The target was a DUF1040 family protein from Gammaproteobacteria.

Target sequence: MRNPERIDEILDMIGIIWKKDPDIRFQQLIYTLQSEYSYNHNNVGKIESTTPDGFTQIGYDLFNTEDDQFINYLRERIRQGAQVGNT

Starting nanobody, numbered sequentially rather than by an antibody scheme: EVQLVESGGGLVQPGRSLTLSCAASGFKVLYYRTGWYRQAPGKQRELVAAIQVFNTNYADSVKGRFTISRDNAKNSIYLQMNSLRPEDTALYYCAAFDKTDDSQYYYWGQGTQVTVSS

The two are predicted to dock like this:
Amino acid sequence: MRNPERIDEILDMIGIIWKKDPDIRFQQLIYTLQSEYSYNHNNVGKIESTTPDGFTQIGYDLFNTEDDQFINYLRERIRQGAQVGNT
Amino acid sequence: EVQLVESGGGLVQPGRSLTLSCAASGFKVLYYRTGWYRQAPGKQRELVAAIQVFNTNYADSVKGRFTISRDNAKNSIYLQMNSLRPEDTALYYCAAFDKTDDSQYYYWGQGTQVTVSS
């Protein structure tokens, strides 16, 4: 059984991250977090499709990612601040 | 207020390299599709390179020669242009794009001139 106390931890960390950039939409936040996680984990879950305008549409299937792995990512994201996700 | 300020343009010889910079304010470049467009005299403005989070897209004419990148701490994007050719001569614009279900918006910088000539 997964520890139910993780729920509050995840929600609190998402809140901390979003409050630093509050003008973005929730779905922009979630997409960005998934994109960063995937990039830092060998492109796990990355799905590409081609759009008619020539821009590649990218999605992320993280359905099988365990919460402890994503929690570690969120903790690191908060600890590193604005340096996270530089290309 | 959204602002995009380009820099780094100039006159260079064919085969040389140049780096363009775009400093953004009023939004965070991490969360939006941003990129570089160019316009040569008498031609339509065309996409050169775009970046959204970690996903990049390039015009066929620049693939393998140009690289777009982002620095989140400086809230800036860059275009590394290698192996420059005379046909790369153009006014280069930094752009940001925001699209919702109902609308889409482009924000543009003033442009920086790149001239590739002997």

All structures and binding effects described here were inferred by computation, not observed in experiments.

## Round 1: position 31

The p.Tyr31Trp variant was predicted to bind about as well as the starting design. In the binder's CDR1, tyrosine had rested against target Asp21, Ile24 and Thr32 and hydrogen-bonded to Asp21 and Arg77. Tryptophan kept that packing and reached target Leu29, perhaps offsetting its loss of the Arg77 bond. Tyrosine was retained.

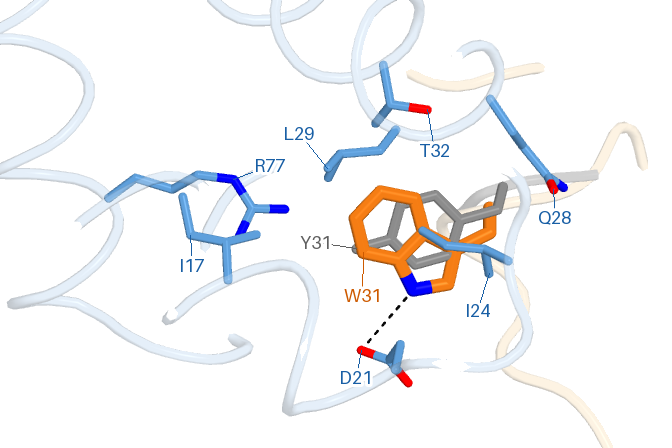
The p.Tyr31Trp mutation near target Asp21, Leu29 and Arg77, with the old side chain gray, the new one orange and target residues blue. The close-ups each come from a single predicted structure, whose polar contacts are dashed; some don't hold up in repeat predictions, and the text doesn't count them.

## Round 2: positions 28 and 32

With p.Lys28Thr + p.Tyr32Asn, predicted affinity fell sharply, and the pair was dropped. In CDR1, Lys28 had formed a salt bridge with target Asp21, while the binder's Tyr32 lay against target Gln28. The variant could not be placed reliably, and neither mutation could be singled out.

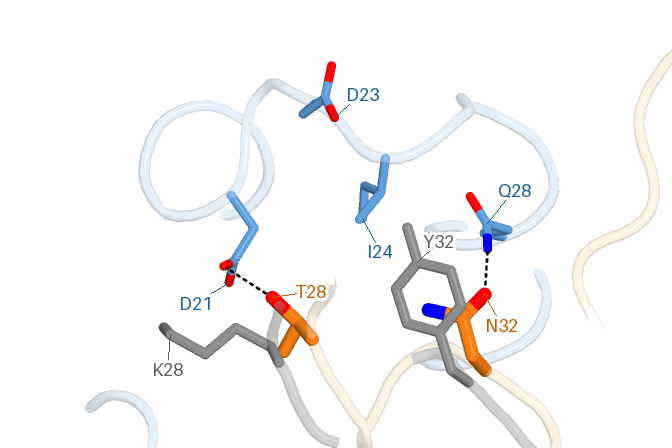
The p.Lys28Thr + p.Tyr32Asn pair with target Asp21, Ile24 and Gln28.

## Round 3: positions 31 and 99

For p.Tyr31His + p.Lys99Tyr, binding was expected to be far weaker than the starting design's. No dependable binding arrangement emerged. Histidine's smaller ring may have covered the surface around target Ile24 and Thr32 poorly. Lys99 in CDR3 had only grazed target Arg25, but its replacement could also have contributed.

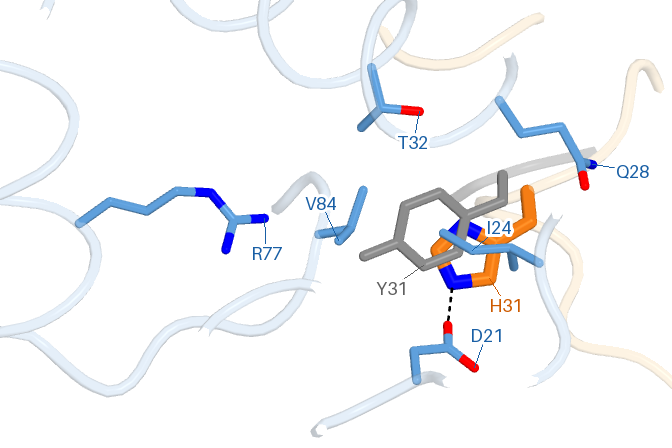
The p.Tyr31His mutation amid target Asp21, Ile24 and Thr32.

## Round 4: position 32

The p.Tyr32Glu variant was expected to bind more weakly than the starting design, which remained the best so far. Its placement was uncertain. Exchanging the ring that met target Gln28 for a carboxylate plausibly sacrificed packing and introduced a charge that is costly to shield from water.

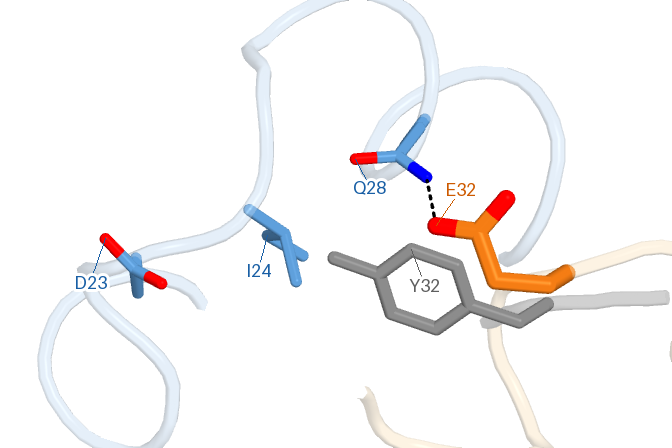
The p.Tyr32Glu mutation beside target Asp23, Ile24 and Gln28.

## Round 5: positions 52 and 53

Following p.Gln52Leu + p.Val53Ala, modelled binding was enhanced, and both mutations were carried forward. In CDR2, Gln52 had scarcely reached the target's Tyr31, whereas leucine packed against it. Binder Ala53 also touched that ring, giving up valine's contacts with target Thr32 and Ser35, and the binder's Phe54 backbone gained a hydrogen bond to target Ser35. Better nonpolar packing or reduced crowding may have outweighed losses elsewhere, including the bond from binder Tyr31 to target Asp21.

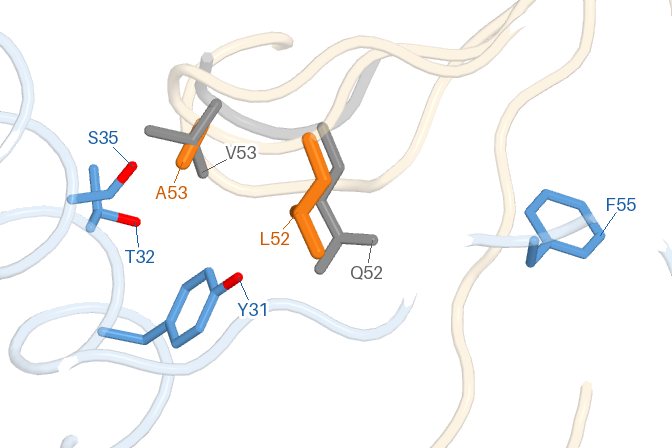
The p.Gln52Leu + p.Val53Ala pair with target Tyr31, Thr32 and Ser35.

## Round 6: positions 32 and 55

With p.Tyr32Phe + p.Asn55Tyr, binding was predicted to be poorer than for the best design so far. Binder Phe32 still met target Gln28. Asn55 in CDR2 had hydrogen-bonded to target Lys46 and Tyr60; tyrosine packed more widely and bonded instead to target Ser38, Asn43 and the Tyr39 backbone. The broader contact did not explain the decline, which might reflect the lost asparagine bonds or the missing hydroxyl at binder position 32.

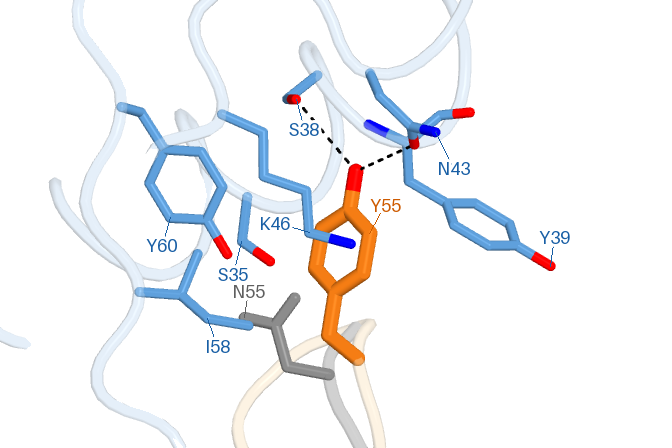
The p.Asn55Tyr mutation among target Ser38, Tyr39, Asn43, Lys46 and Tyr60.

## Round 7: positions 31 and 33

The p.Tyr31Phe + p.Arg33His variant was computed to be a weaker binder than the best design so far. Lacking a hydroxyl, binder Phe31 lost the hydrogen bond to target Arg77, and it no longer touched target Leu29. Neither residue at binder position 33 engaged the target consistently, making phenylalanine the likelier, though unproven, cause.

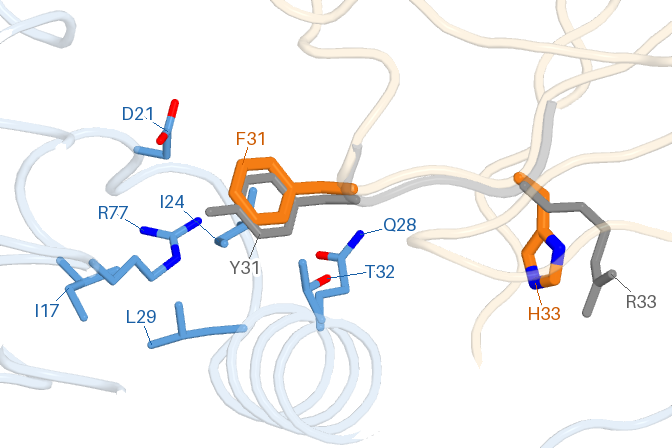
The p.Tyr31Phe + p.Arg33His pair with target Ile24, Leu29 and Arg77.

## Round 8: positions 31 and 54

Where p.Tyr31Lys + p.Phe54Met was introduced, predicted affinity dropped steeply. The binder lost one ring that had met target Ile24 and Leu29 and another that had lain along target Ser35, Glu36 and Tyr39. Flexible chains probably substituted poorly, although no trustworthy complex was obtained.

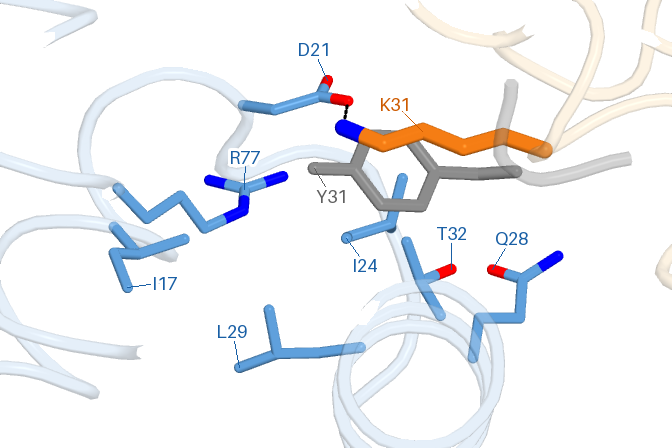
The p.Tyr31Lys mutation near target Asp21, Ile24 and Leu29.

## Round 9: positions 53 and 55

For p.Ala53Thr + p.Asn55Leu, expected binding was far weaker than that of the best design so far. The new contacts could not be established. Threonine added branched bulk beside the target's Tyr31, and leucine's side chain could not hydrogen-bond to target Lys46 or Tyr60; either might have unsettled CDR2.

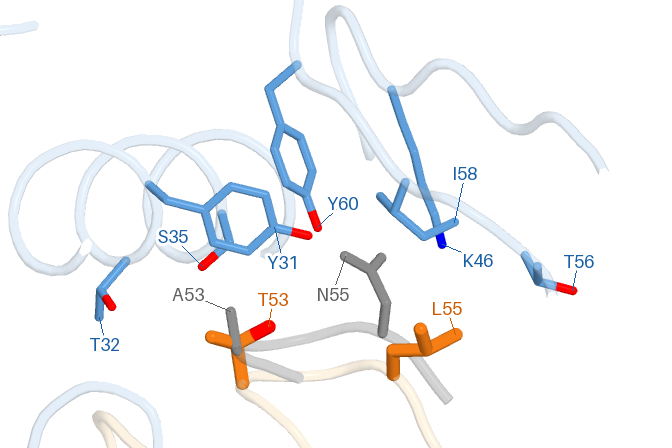
The p.Ala53Thr + p.Asn55Leu pair with target Tyr31, Lys46 and Tyr60.

## Round 10: position 57

The p.Asn57Thr variant was expected to bind about as tightly as the best design so far and was not kept. Neither side chain at this CDR2 position made lasting contact with the target, consistent with a neutral exchange.

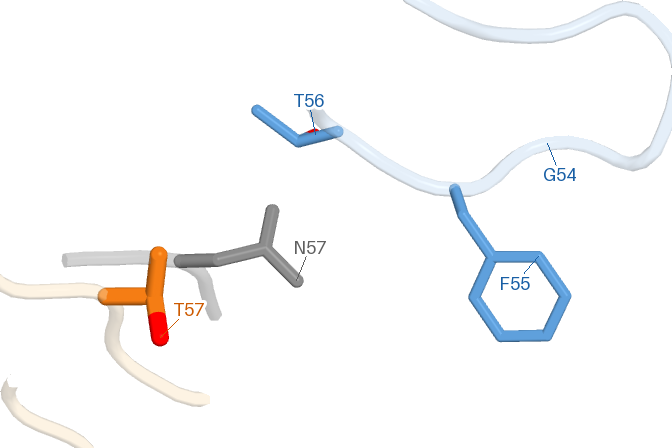
The p.Asn57Thr mutation near target Gly54, Phe55 and Thr56.

## Round 11: positions 32 and 57

Following p.Tyr32Ala + p.Asn57Val, computed binding was reduced. Binder Ala32 lost the ring's contact with target Gln28, while binder position 57 remained disengaged. The missing ring was the more plausible cause, though it was not isolated here.

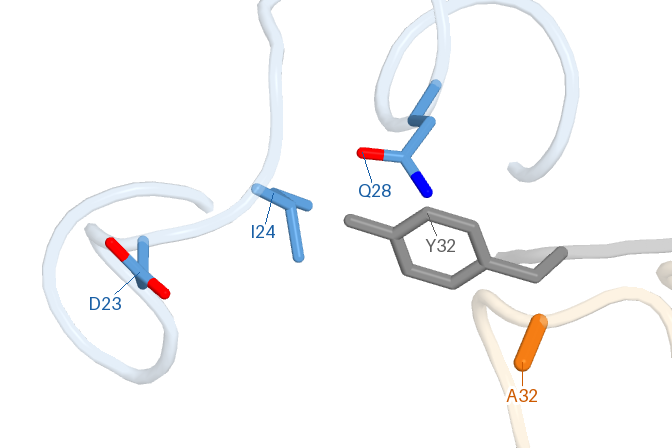
The p.Tyr32Ala mutation beside target Ile24 and Gln28.

## Round 12: positions 32 and 55

With p.Tyr32Arg + p.Asn55Ser, binding was predicted to be poorer. Binder Arg32 found no stable partner. Ser55 in CDR2 kept the hydrogen bond to target Tyr60 but traded target Lys46 for the target's Tyr31. Meanwhile, the binder's own Tyr31 switched its bond from target Arg77 to Asp21. The new contacts apparently did not repay those lost.

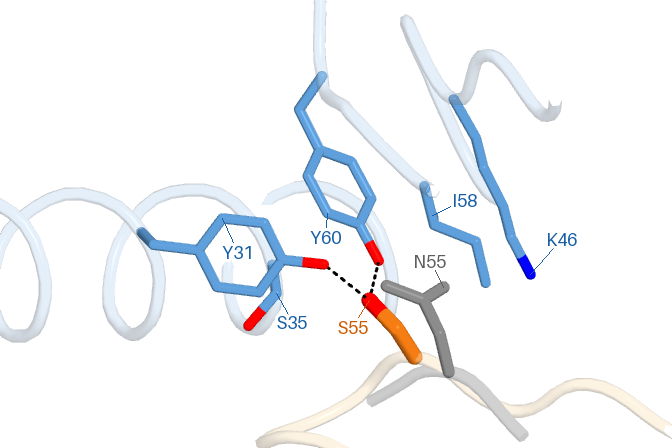
The p.Asn55Ser mutation among target Tyr31, Lys46 and Tyr60.

## Round 13: position 31

The p.Tyr31Arg variant, set against the best design so far, was modelled as a far weaker binder. Although its arrangement on the target was unresolved, this single mutation suggested that the partly hydrophobic site around target Ile24 and Leu29 suited a large, neutral ring better than a charged chain, despite nearby Asp21.

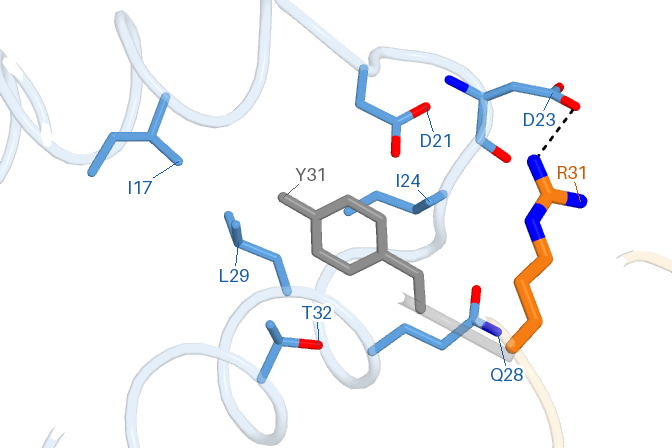
The p.Tyr31Arg mutation amid target Asp21, Ile24 and Leu29.

## Round 14: positions 32 and 55

Where p.Tyr32His + p.Asn55Val was made, predicted affinity fell greatly. Binder His32 hydrogen-bonded to target Gln28 in place of packing against it. Binder Val55 still touched target Ile58 but lost the bonds to Lys46 and Tyr60, again suggesting that nonpolar contact alone was insufficient there.

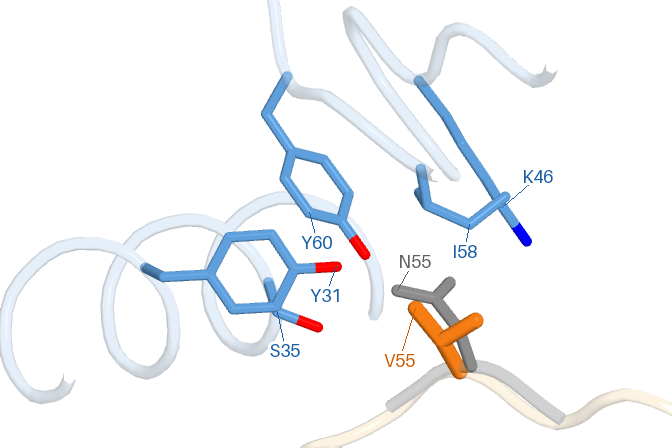
The p.Asn55Val mutation near target Lys46, Ile58 and Tyr60.

## Round 15: positions 54 and 56

For p.Phe54Tyr + p.Thr56Ala, binding was expected to be stronger, and this variant became the best design so far. Binder Tyr54 preserved the packing along target Ser35, Glu36 and Tyr39, extended it to Gly85 and Thr87, and added hydrogen bonds to Glu36 and the Gly85 backbone. The new hydroxyl probably helped anchor the ring. Binder position 56 had no persistent contact before or after, but an indirect contribution remained possible.

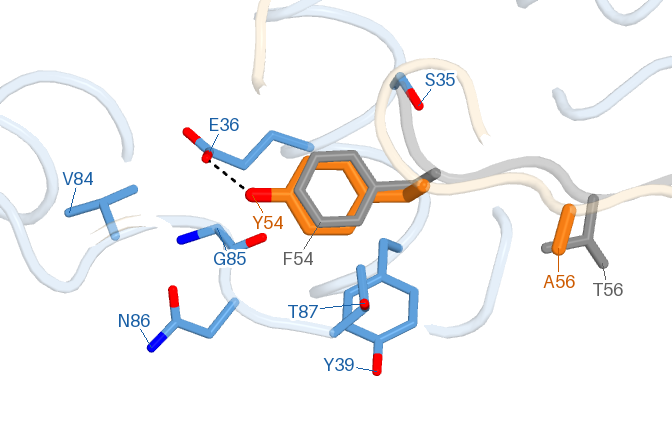
The p.Phe54Tyr + p.Thr56Ala pair with target Glu36, Tyr39 and Gly85.

## Round 16: positions 32 and 55

The p.Tyr32Phe + p.Asn55Met variant was expected to bind much more weakly than the best design so far. Binder Phe32 held on to target Ile24 but left Gln28, and methionine kept only the contact with target Ile58, forfeiting asparagine's hydrogen bonds. The salt bridge from binder Asp98 to target Arg25 and the bonds from binder Arg70 to target Thr87 also disappeared, suggesting a wider disturbance.

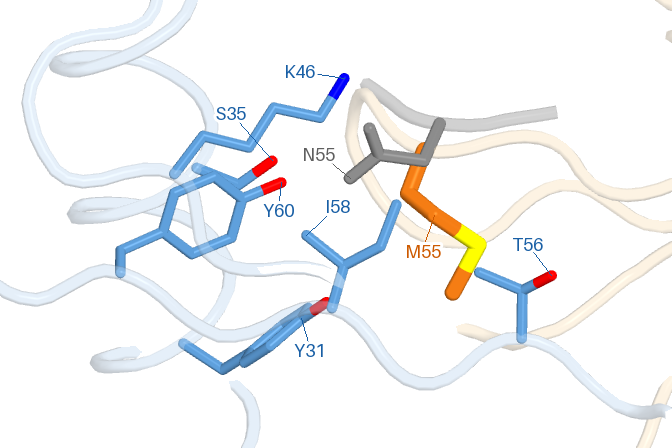
The p.Asn55Met mutation beside target Lys46, Ile58 and Tyr60.

## Round 17: position 28

Following p.Lys28Thr, predicted binding was enhanced, and the mutation was kept. Threonine still packed against target Asp21, with a hydrogen bond replacing the salt bridge. A shorter side chain may cost less to immobilize, but the contacts, some of which were lost elsewhere, did not clearly explain the gain. In hindsight, p.Tyr32Asn was the likelier liability in round 2, albeit in a different background.

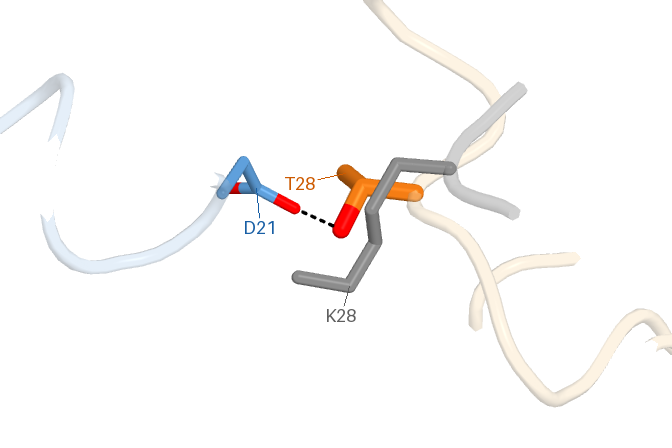
The p.Lys28Thr mutation beside target Asp21.

## Round 18: positions 30 and 54

With p.Leu30Gly + p.Tyr54Val, binding was predicted to be far poorer, and the pair was discarded. Binder Leu30 had rested on target Thr32, which glycine hardly reached. Binder Val54 still met target Ser35, Glu36 and Tyr39 but lost tyrosine's hydrogen bonds, by then to target Glu36 and the Gln83 backbone, and its packing against Gln83 and Gly85. Either truncation could have been costly.

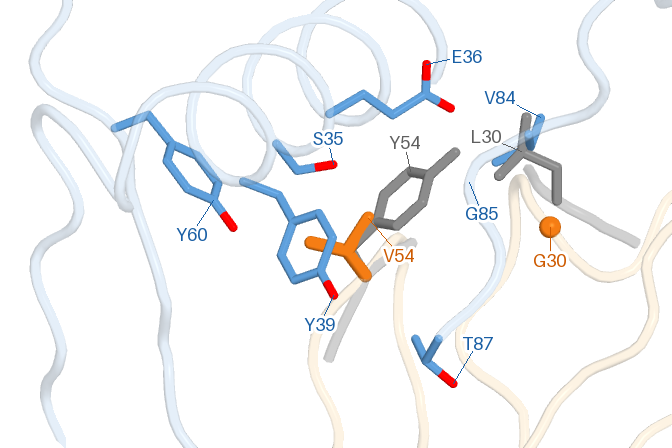
The p.Leu30Gly + p.Tyr54Val pair with target Ser35, Glu36 and Tyr39.

## What the predictions favored

The best design overall came from round 17 and carried p.Lys28Thr + p.Gln52Leu + p.Val53Ala + p.Phe54Tyr + p.Thr56Ala. It was predicted to bind far better than the starting nanobody, with moderate confidence in the modelled interface.

Final sequence: EVQLVESGGGLVQPGRSLTLSCAASGFTVLYYRTGWYRQAPGKQRELVAAILAYNANYADSVKGRFTISRDNAKNSIYLQMNSLRPEDTALYYCAAFDKTDDSQYYYWGQGTQVTVSS

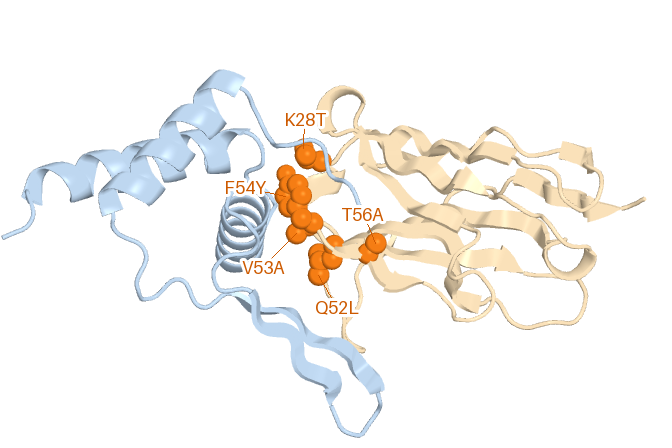
The final complex, with the target pale blue, the binder pale orange and side chains that differ from the start as orange spheres.

CDR1 and CDR2 carried most of the interface, supported by framework Asn72 against target Ala82 and Gln83, and by CDR3 Asp98 and Lys99 at target Arg25. In CDR1, the predictions favored threonine at 28, facing target Asp21, and a large aromatic residue able to hydrogen-bond at 31, either tyrosine or tryptophan. Leucine at 30 supplied packing against target Thr32, and every variant that replaced tyrosine at 32 fared worse.

In CDR2, they favored leucine at 52 together with alanine at 53 against the target's Tyr31. Tyrosine at 54, introduced alongside alanine at 56, offered both a ring for the target helix and a hydroxyl for its polar surroundings. Asparagine at 55 provided a compact hydrogen-bonding partner for target Lys46 and Tyr60.

The predictions argued against charged chains at binder positions 31 and 32, against shortening 30 and 54 together, and against aliphatic side chains at 55, which accompanied larger losses than serine or tyrosine did. Position 55 was never mutated alone, so that preference remained an inference. Overall, the favored designs kept their aromatic packing and paired it with well-placed hydrogen bonds.